An exposed β-strand edge flanked by helices poses a double chemical problem: its backbone needs hydrogen-bond partners, while the nonpolar side chains around it need a complementary surface. Here that site belongs to a bacterial SDR family NAD(P)-dependent oxidoreductase, and the partner is a 74-residue minibinder. All structures and binding effects are a prediction model's plausible guesses, with nothing measured.

Target sequence: MTKALLPELKKANGAKVVQITSRAHWFSPFHFGDPNFIDTPYDKWVAYGQSKTAVSLLSVALDELYKKDNIRSFAVHPGSIVTNLSHNLTDEELSEMGAINKNGERGYDSYNNEHKTIKEGAATIVWCAVSQQLAGYGGVYCENGDIAPIATDDTDRIGVKPWAIDKEAAHTLWEETPLLFK

Starting binder: MSFLEASERAIEKGGTIFVFPDKDNPNAVKELIVVEEDGNAFRVTVDDANEVTTLTPYTVEALSDERRRRIFGV

This is the structural model for those sequences.
């Protein structure tokens, strides 16, 4: 998909690509040996985590390959947003994540840097697209209106796992992507 | 549709936002192309004040059937 737009992106001389990743990348690295779970048990959370890790890795690869053409690429975690989560989850699963409020409705009881409204999530995307603070950067994972640090504490839900920004993995995934989507 | 609203839609629908700068002012956005995971695509254009002037299905007007097939595989 991005490859089909490369001629127009190169011609623009300053284009950016913003892809939607997720905190869910914490659930799993990309499984190069068995990405379709042929030899391992399928788990919807691991599969979702792998897909979001892949989005981040493809963003890294895109930036590395095309920054010479003045194309910068970013992966954005917009926050844990109930409407985004509810497409694939039961009410029981949403409740376990705290996404059912005290009135029994889909939503959080309180909002913070991780639990966000749709408008707050969109602000991080806009920041990645237009902010001059990102001048000279690309191939980075963004959250909360900033470039994310490397995650060092599994309990604080801050940062990016190293496996989602590893440049060697990103290159390998970019080379293997046509074979994975046949 | 505003830039913020296009971003909200990308969160809900999944997808990729392609950002094209104004050639005369590289700090300003000329247009966006939003490509959703379901293959829908939208073009959002902005005026000189960085405000949205139009929202059109970019793939309908700016992408031929051939380009749509290359982008969306249909």

At the start, binder Ile17 and Val19, in the first strand, pair through their backbones with target Val18 and Lys16. The binder's first helix lies along the target helix spanning Ile118 to Val130. All substitutions are in the binder, and each mutant is built on and compared with the best design so far.

The mutant p.Ala10Ser/p.Phe20Leu appears to improve predicted binding. In the binder's first strand, Phe20 rests against target Glu8, Leu9 and Ala12, which the smaller Leu20 only grazes. Binder position 10 brushes target Ile20 either way. Binder Gly15 gains a backbone hydrogen bond to target Ile20, and binder Ile33 replaces Ile71 against target Leu5. Less bulk may let the strands pair further, though neither substitution is isolated. Both are carried forward.

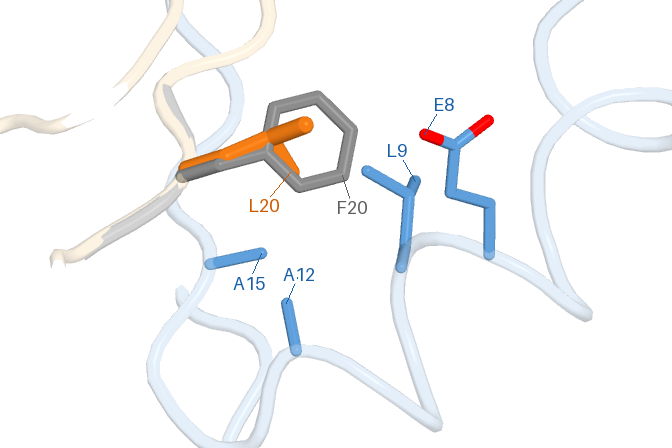
The p.Phe20Leu site with target Glu8, Leu9, Ala12 and Ala15, showing the old side chain in gray, the new in orange and target residues in blue. Dashes in these pictures mark polar contacts in a single prediction; the description keeps to bonds found in a majority of the models.

The predicted effect of p.Ser7Val/p.Ser64Thr on binding is favorable. Ser7, in the binder's first helix, meets target Ala122 and Ile125; Val7 keeps both and adds target Val126. Replacing a hydroxyl with branched hydrocarbon plausibly suits this nonpolar patch, although the binder shifts and its Phe3 leaves target Ala129. Binder loop position 64 has no lasting contact in either form, making valine the likelier contributor. Both substitutions stay.

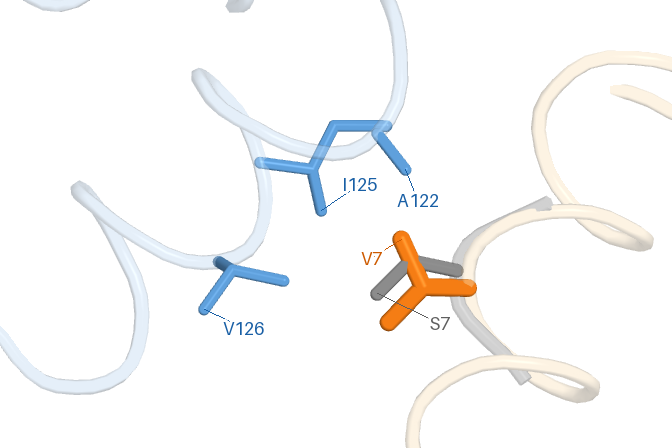
The p.Ser7Val site with target Ala122, Ile125 and Val126.

Taken as a pair, p.Phe18Ile/p.Arg68Leu appears to disfavor predicted binding strongly. Binder Phe18 reaches from the first strand to target Thr2, Leu5, Leu9 and Val17, whereas Ile18 merely skims that area, presumably lacking the ring's reach. Leu68, in the binder's second helix, adds only a glancing contact with target Leu5, and the first helix loses some packing. The mutant is dropped.

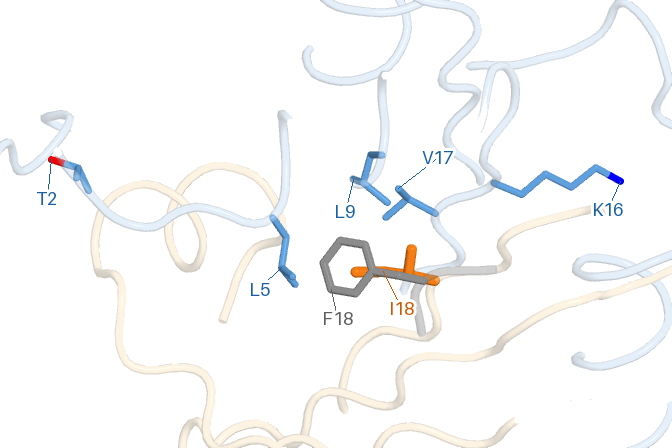
The p.Phe18Ile site with target Thr2, Leu5, Leu9 and Val17.

In the model, p.Glu12Thr/p.Asn27Ser leaves binding essentially unchanged. Binder Glu12, in the first helix, lies against target Thr83, His87 and Ile118, and binder loop residue Asn27 against target Gln132. Both shorter replacements keep only faint contact, suggesting that these polar side chains contribute little. Neither is kept.

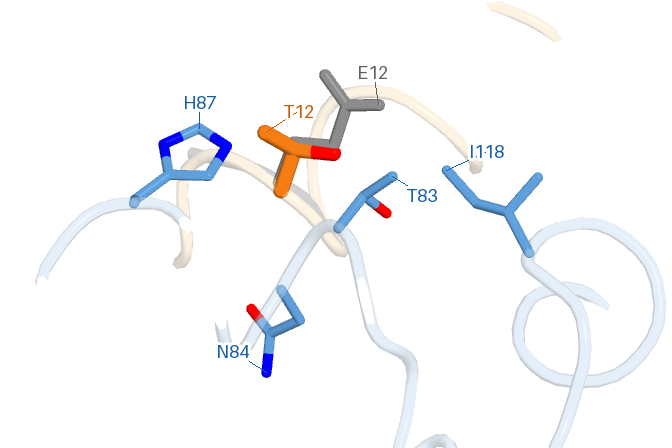
The p.Glu12Thr site with target Thr83, Asn84, His87 and Ile118.

Quick pass on p.Ile11Met/p.Phe18Trp: it seems to hurt predicted binding badly. Binder Ile11 sits among target Pro78, Ile81, Ile118, Gly121, Ala122 and Ile125, and binder Phe18 occupies its own nonpolar patch. The mutant cannot be placed reliably, so its contacts are unknown. A flexible methionine and a larger ring may disturb helix and strand together. Both are discarded.

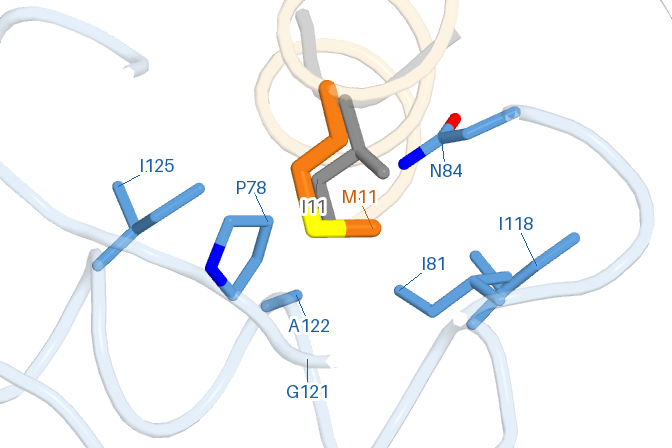
The p.Ile11Met site with target Pro78, Ile81, Ile118 and Ile125.

The binder bearing p.Ser10Ala/p.Leu20Phe is predicted to engage the target less tightly than the best design so far. This reversion restores the ring's packing against target Glu8, Leu9 and Ala12, but binder Val7, Ile11 and Glu12 lose target Val126, Ile81 and Thr83, respectively. Closer contact at the strand seems to come at the helix's expense. Binder Ser10 and Leu20 remain.

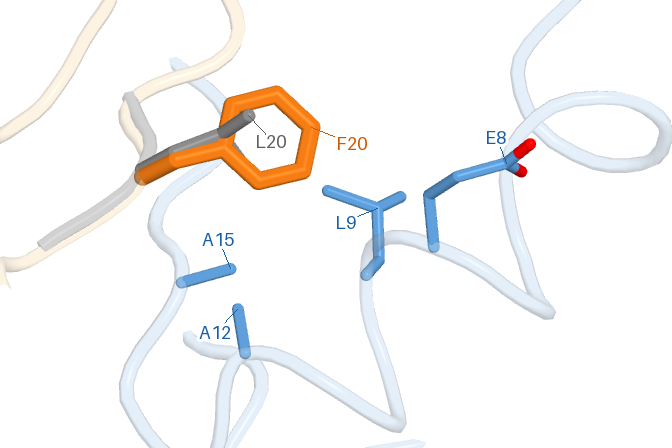
The p.Leu20Phe site with target Glu8, Leu9, Ala12 and Ala15.

The mutant p.Phe18Trp/p.Val35Ile appears to impair predicted binding. Binder Trp18 keeps target Leu9 and Val17 but trades target Thr2 and Leu5 for Leu6. Position 35, in the binder's second strand, moves from target Met1 to Thr2. Both replacements are nonpolar and larger, so shape is the likely difficulty. Neither is adopted.

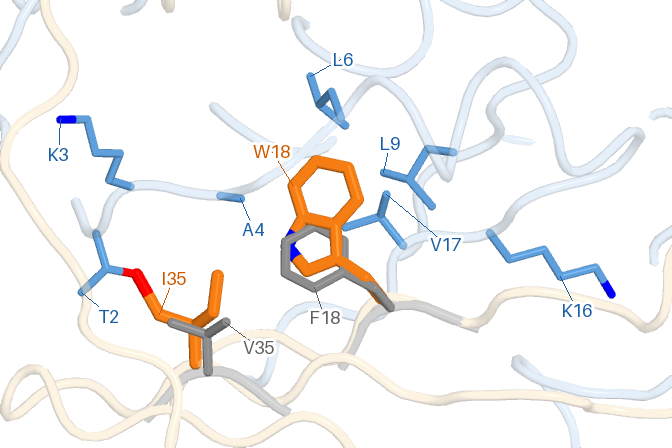
The p.Phe18Trp/p.Val35Ile sites with target Thr2, Leu6, Leu9 and Val17.

The computed effect of p.Pro21Ser/p.Leu55Trp on binding is severely detrimental. Pro21, in the binder's first strand, touches target Ala12 and Gly14. Ser21 gives up the former and hydrogen-bonds to the latter through both backbone and side chain. Binder loop position 55 makes no stable contact before or after. Proline's rigidity may be worth more than the new bonds, though tryptophan could carry its own cost. The pair is set aside.

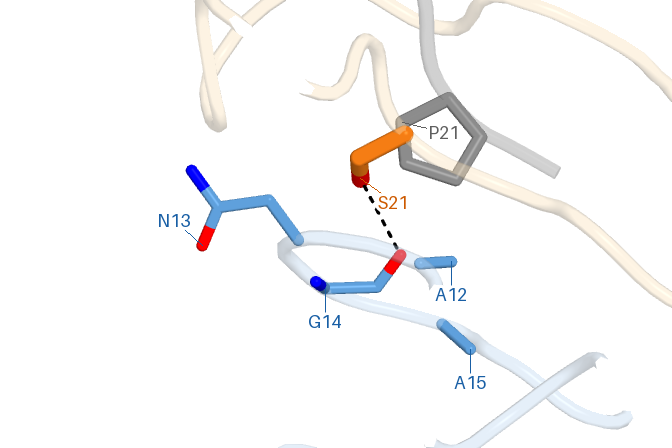
The p.Pro21Ser site with target Ala12, Asn13, Gly14 and Ala15.

Taken together, p.Ser10Asp/p.Leu20Phe appears to disfavor modelled binding sharply. Binder Phe20 again settles against target Glu8, Leu9 and Ala12, while binder Asp10, like serine, only brushes target Ile20. This mutant differs from the earlier reversion only at position 10 and fares worse, suggesting an added penalty for a carboxylate beside nonpolar surface. It is not retained.

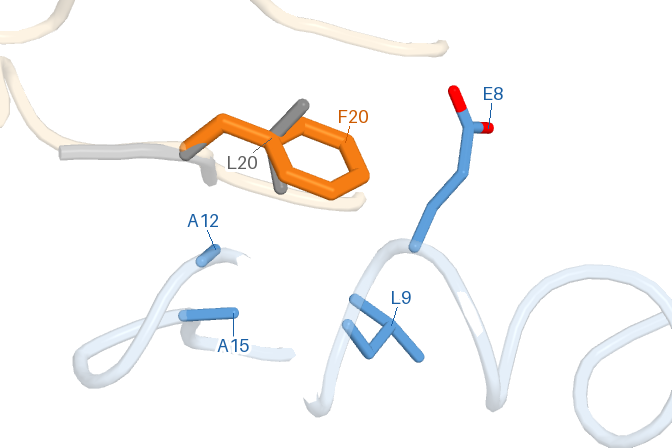
The p.Leu20Phe site in this mutant, with target Glu8, Leu9, Ala12 and Ala15.

The pair p.Phe18Asp/p.Pro21His greatly weakens predicted binding. Binder Asp18 hydrogen-bonds to target Thr2 and still meets target Leu9, but loses target Leu5 and Val17. Stripping water from a charge in this greasy patch is probably costly. Binder His21 gains a backbone hydrogen bond to target Gly14 while losing target Ala12, and binder Val35 leaves target Met1. Both substitutions are dropped.

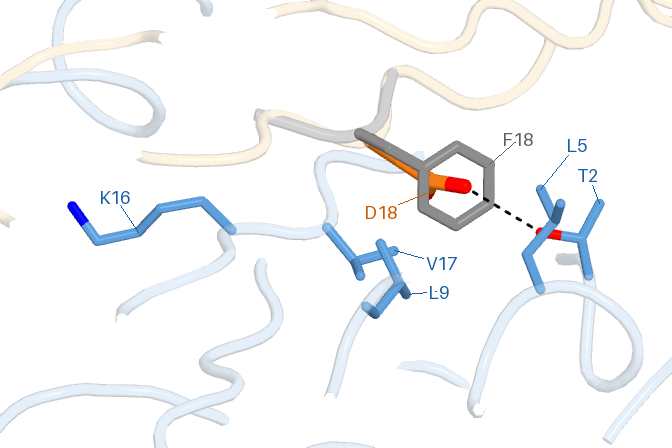
The p.Phe18Asp site with target Thr2, Leu5, Leu9 and Val17.

Quick pass on p.Glu31Asn/p.Arg70Lys: it seems to hurt computed binding. Glu31, in the binder's second strand, lies near the like charge of target Glu8, and Asn31 removes that apparent repulsion. Position 70, in the binder's second helix, has no persistent contact either way. Binder Leu20 gains target Glu8 as binder Ile11 loses target Ile81, but the contacts offer no clear explanation. Neither substitution stays.

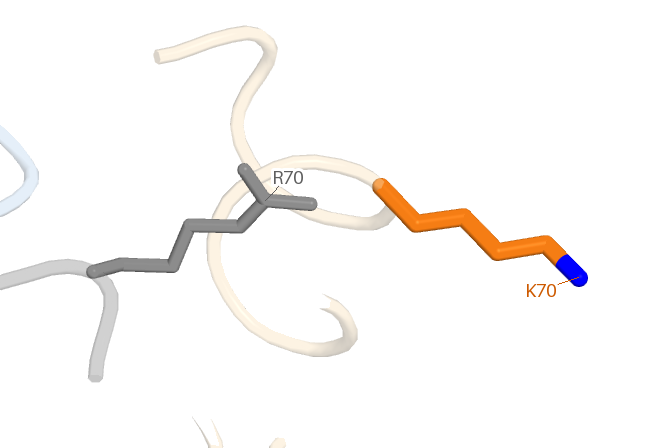
The p.Arg70Lys site, with the old binder laid onto the new pose and no target residue near enough to draw.

The binder bearing p.Pro21Phe/p.Val74Ile is expected to hold the target less tightly than the best design so far. Binder Phe21 leaves target Ala12, spreads over target Gly14, Ala15 and Lys16, and forms a backbone hydrogen bond with that glycine. The binder's terminal position 74 finds no regular partner in either form. Added contact again fails to compensate, consistent with a role for proline's constrained backbone. The mutant is discarded.

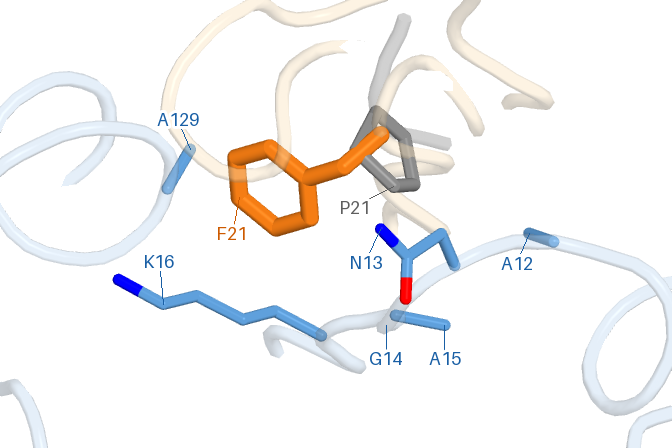
The p.Pro21Phe site with target Ala12, Gly14, Ala15 and Lys16.

The mutant p.Pro21Ile/p.Val74Phe appears to impair predicted binding severely. Binder Ile21 also exchanges contact with target Ala12 for a backbone hydrogen bond to target Gly14, and binder Phe74 gains no steady partner. Even a strand-friendly residue seems a poor substitute for proline, although the terminal substitution may share the blame. Neither is carried forward.

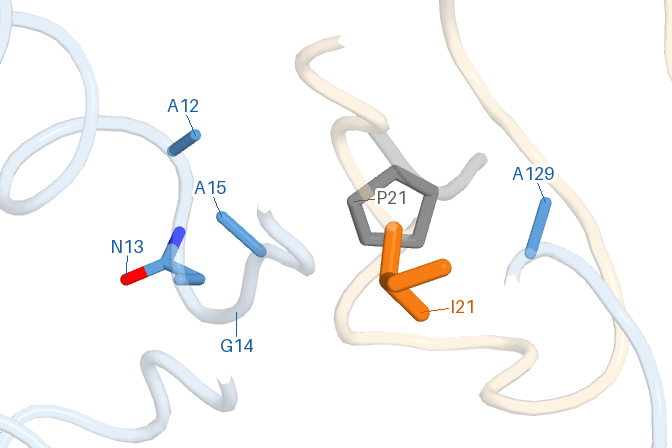
The p.Pro21Ile site with target Ala12, Asn13, Gly14 and Ala15.

The pair p.Glu8Leu/p.Arg43Asn leaves predicted binding about where it is. In the binder's first helix, Leu8 preserves packing against target Ile118 but loses glutamate's salt bridge to target Lys119. In the third strand, binder Asn43 loses arginine's bridge to target Glu8. These ion pairs may yield little net benefit because water competes for the charges. The best design so far stands.

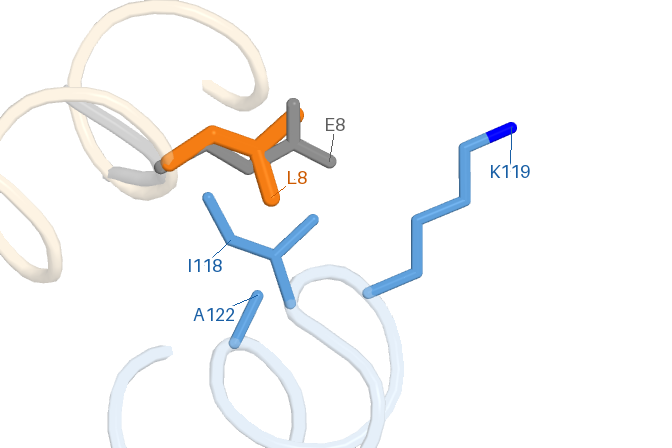
The p.Glu8Leu site with target Ile118, Lys119 and Ala122.

Taken as a unit, p.Arg68Lys/p.Phe72Leu appears roughly binding-neutral in the model. Both positions lie in the binder's second helix. Position 68 has no stable contact with either side chain, and Leu72 loses only the ring's light touch on target Leu58 and Phe181. Binder Arg67 gains a salt bridge to target Asp146 without evident net benefit. The pair is not kept.

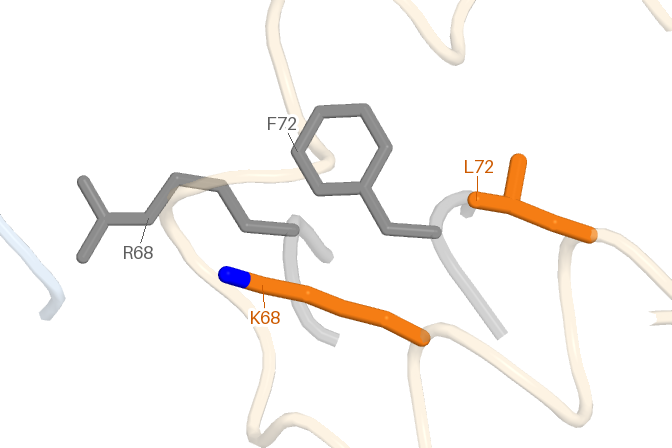
The p.Arg68Lys/p.Phe72Leu sites, with the old binder laid onto the new pose and no target residue near enough to draw.

The pair p.Arg9Glu/p.Asp38Glu strengthens predicted binding. Neither binder position 9, in the first helix, nor 38, in a loop, holds a lasting target contact before or after. As the binder shifts, its Glu8 loses the bridge to target Lys119 and its Ile11 loses target Ile81. The contacts do not explain the gain; the more negative net charge might act indirectly. Both substitutions are carried forward.

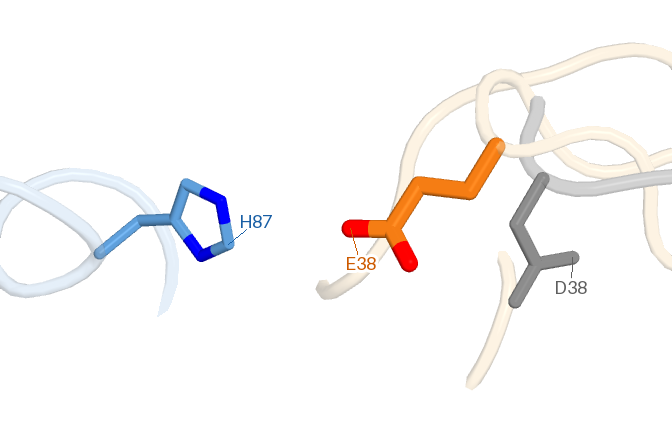
The p.Asp38Glu site with target His87.

Quick pass on p.Glu31Leu/p.Glu51Val: it seems to hurt predicted binding. Binder Leu31 removes the charge near target Glu8 and just reaches target Ala129, while binder loop position 51 remains without a steady partner. The first helix gains contacts with target Lys119, Thr83 and Asn84, but binder Val7 loses target Ile125 and binder Ile11 loses target Ile118 and Gly121. That lost packing may outweigh the gains. The mutant is dropped.

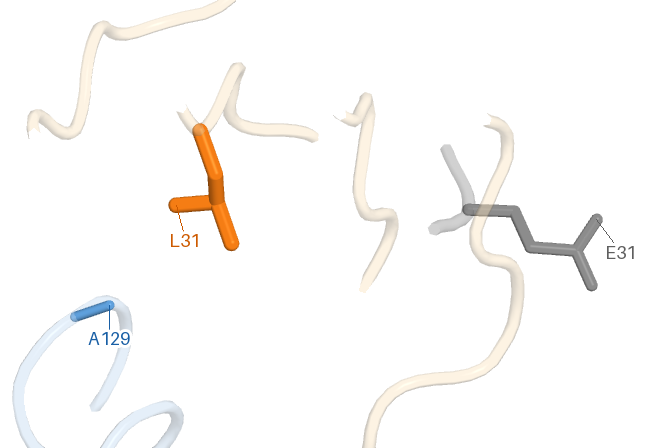
The p.Glu31Leu site with target Ala129, the old binder laid onto the new pose.

The best design overall carries p.Ser7Val/p.Arg9Glu/p.Ala10Ser/p.Phe20Leu/p.Asp38Glu/p.Ser64Thr and is predicted to bind far better than the start.

Final binder: MSFLEAVEESIEKGGTIFVLPDKDNPNAVKELIVVEEEGNAFRVTVDDANEVTTLTPYTVEALTDERRRRIFGV

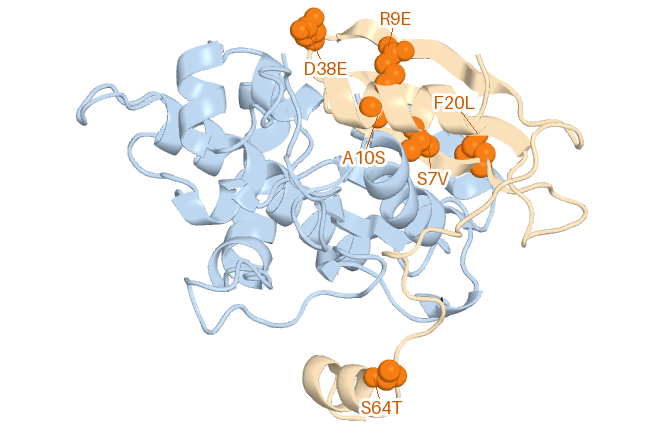
The final complex, with the target pale blue, the binder pale orange and side chains that differ from the start as orange spheres.

The predictions favor a binder that joins backbone pairing to well-fitted nonpolar packing. Binder Gly15, Ile17 and Val19 pair with target Ile20, Val18 and Lys16. Beside them, binder position 18 does best as phenylalanine against target Thr2, Leu5, Leu9 and Val17. In the binder's first helix, branched nonpolar Val7 and Ile11 cover the patch around target Ala122 and Ile125. Binder Leu20 with Ser10 is preferred, as are a rigid Pro21 and, for unclear reasons, Glu9 with Glu38. The polar side chains at binder positions 8, 12, 27 and 43 seem more forgiving.

The predictions argue against shrinking, enlarging or charging binder Phe18, restoring phenylalanine at 20, placing aspartate at 10, or trading Pro21 for an extra hydrogen bond. Both mutants that remove binder Glu31 also fare worse, despite its apparently repulsive position. Because substitutions come in pairs, these single-position preferences remain inferences.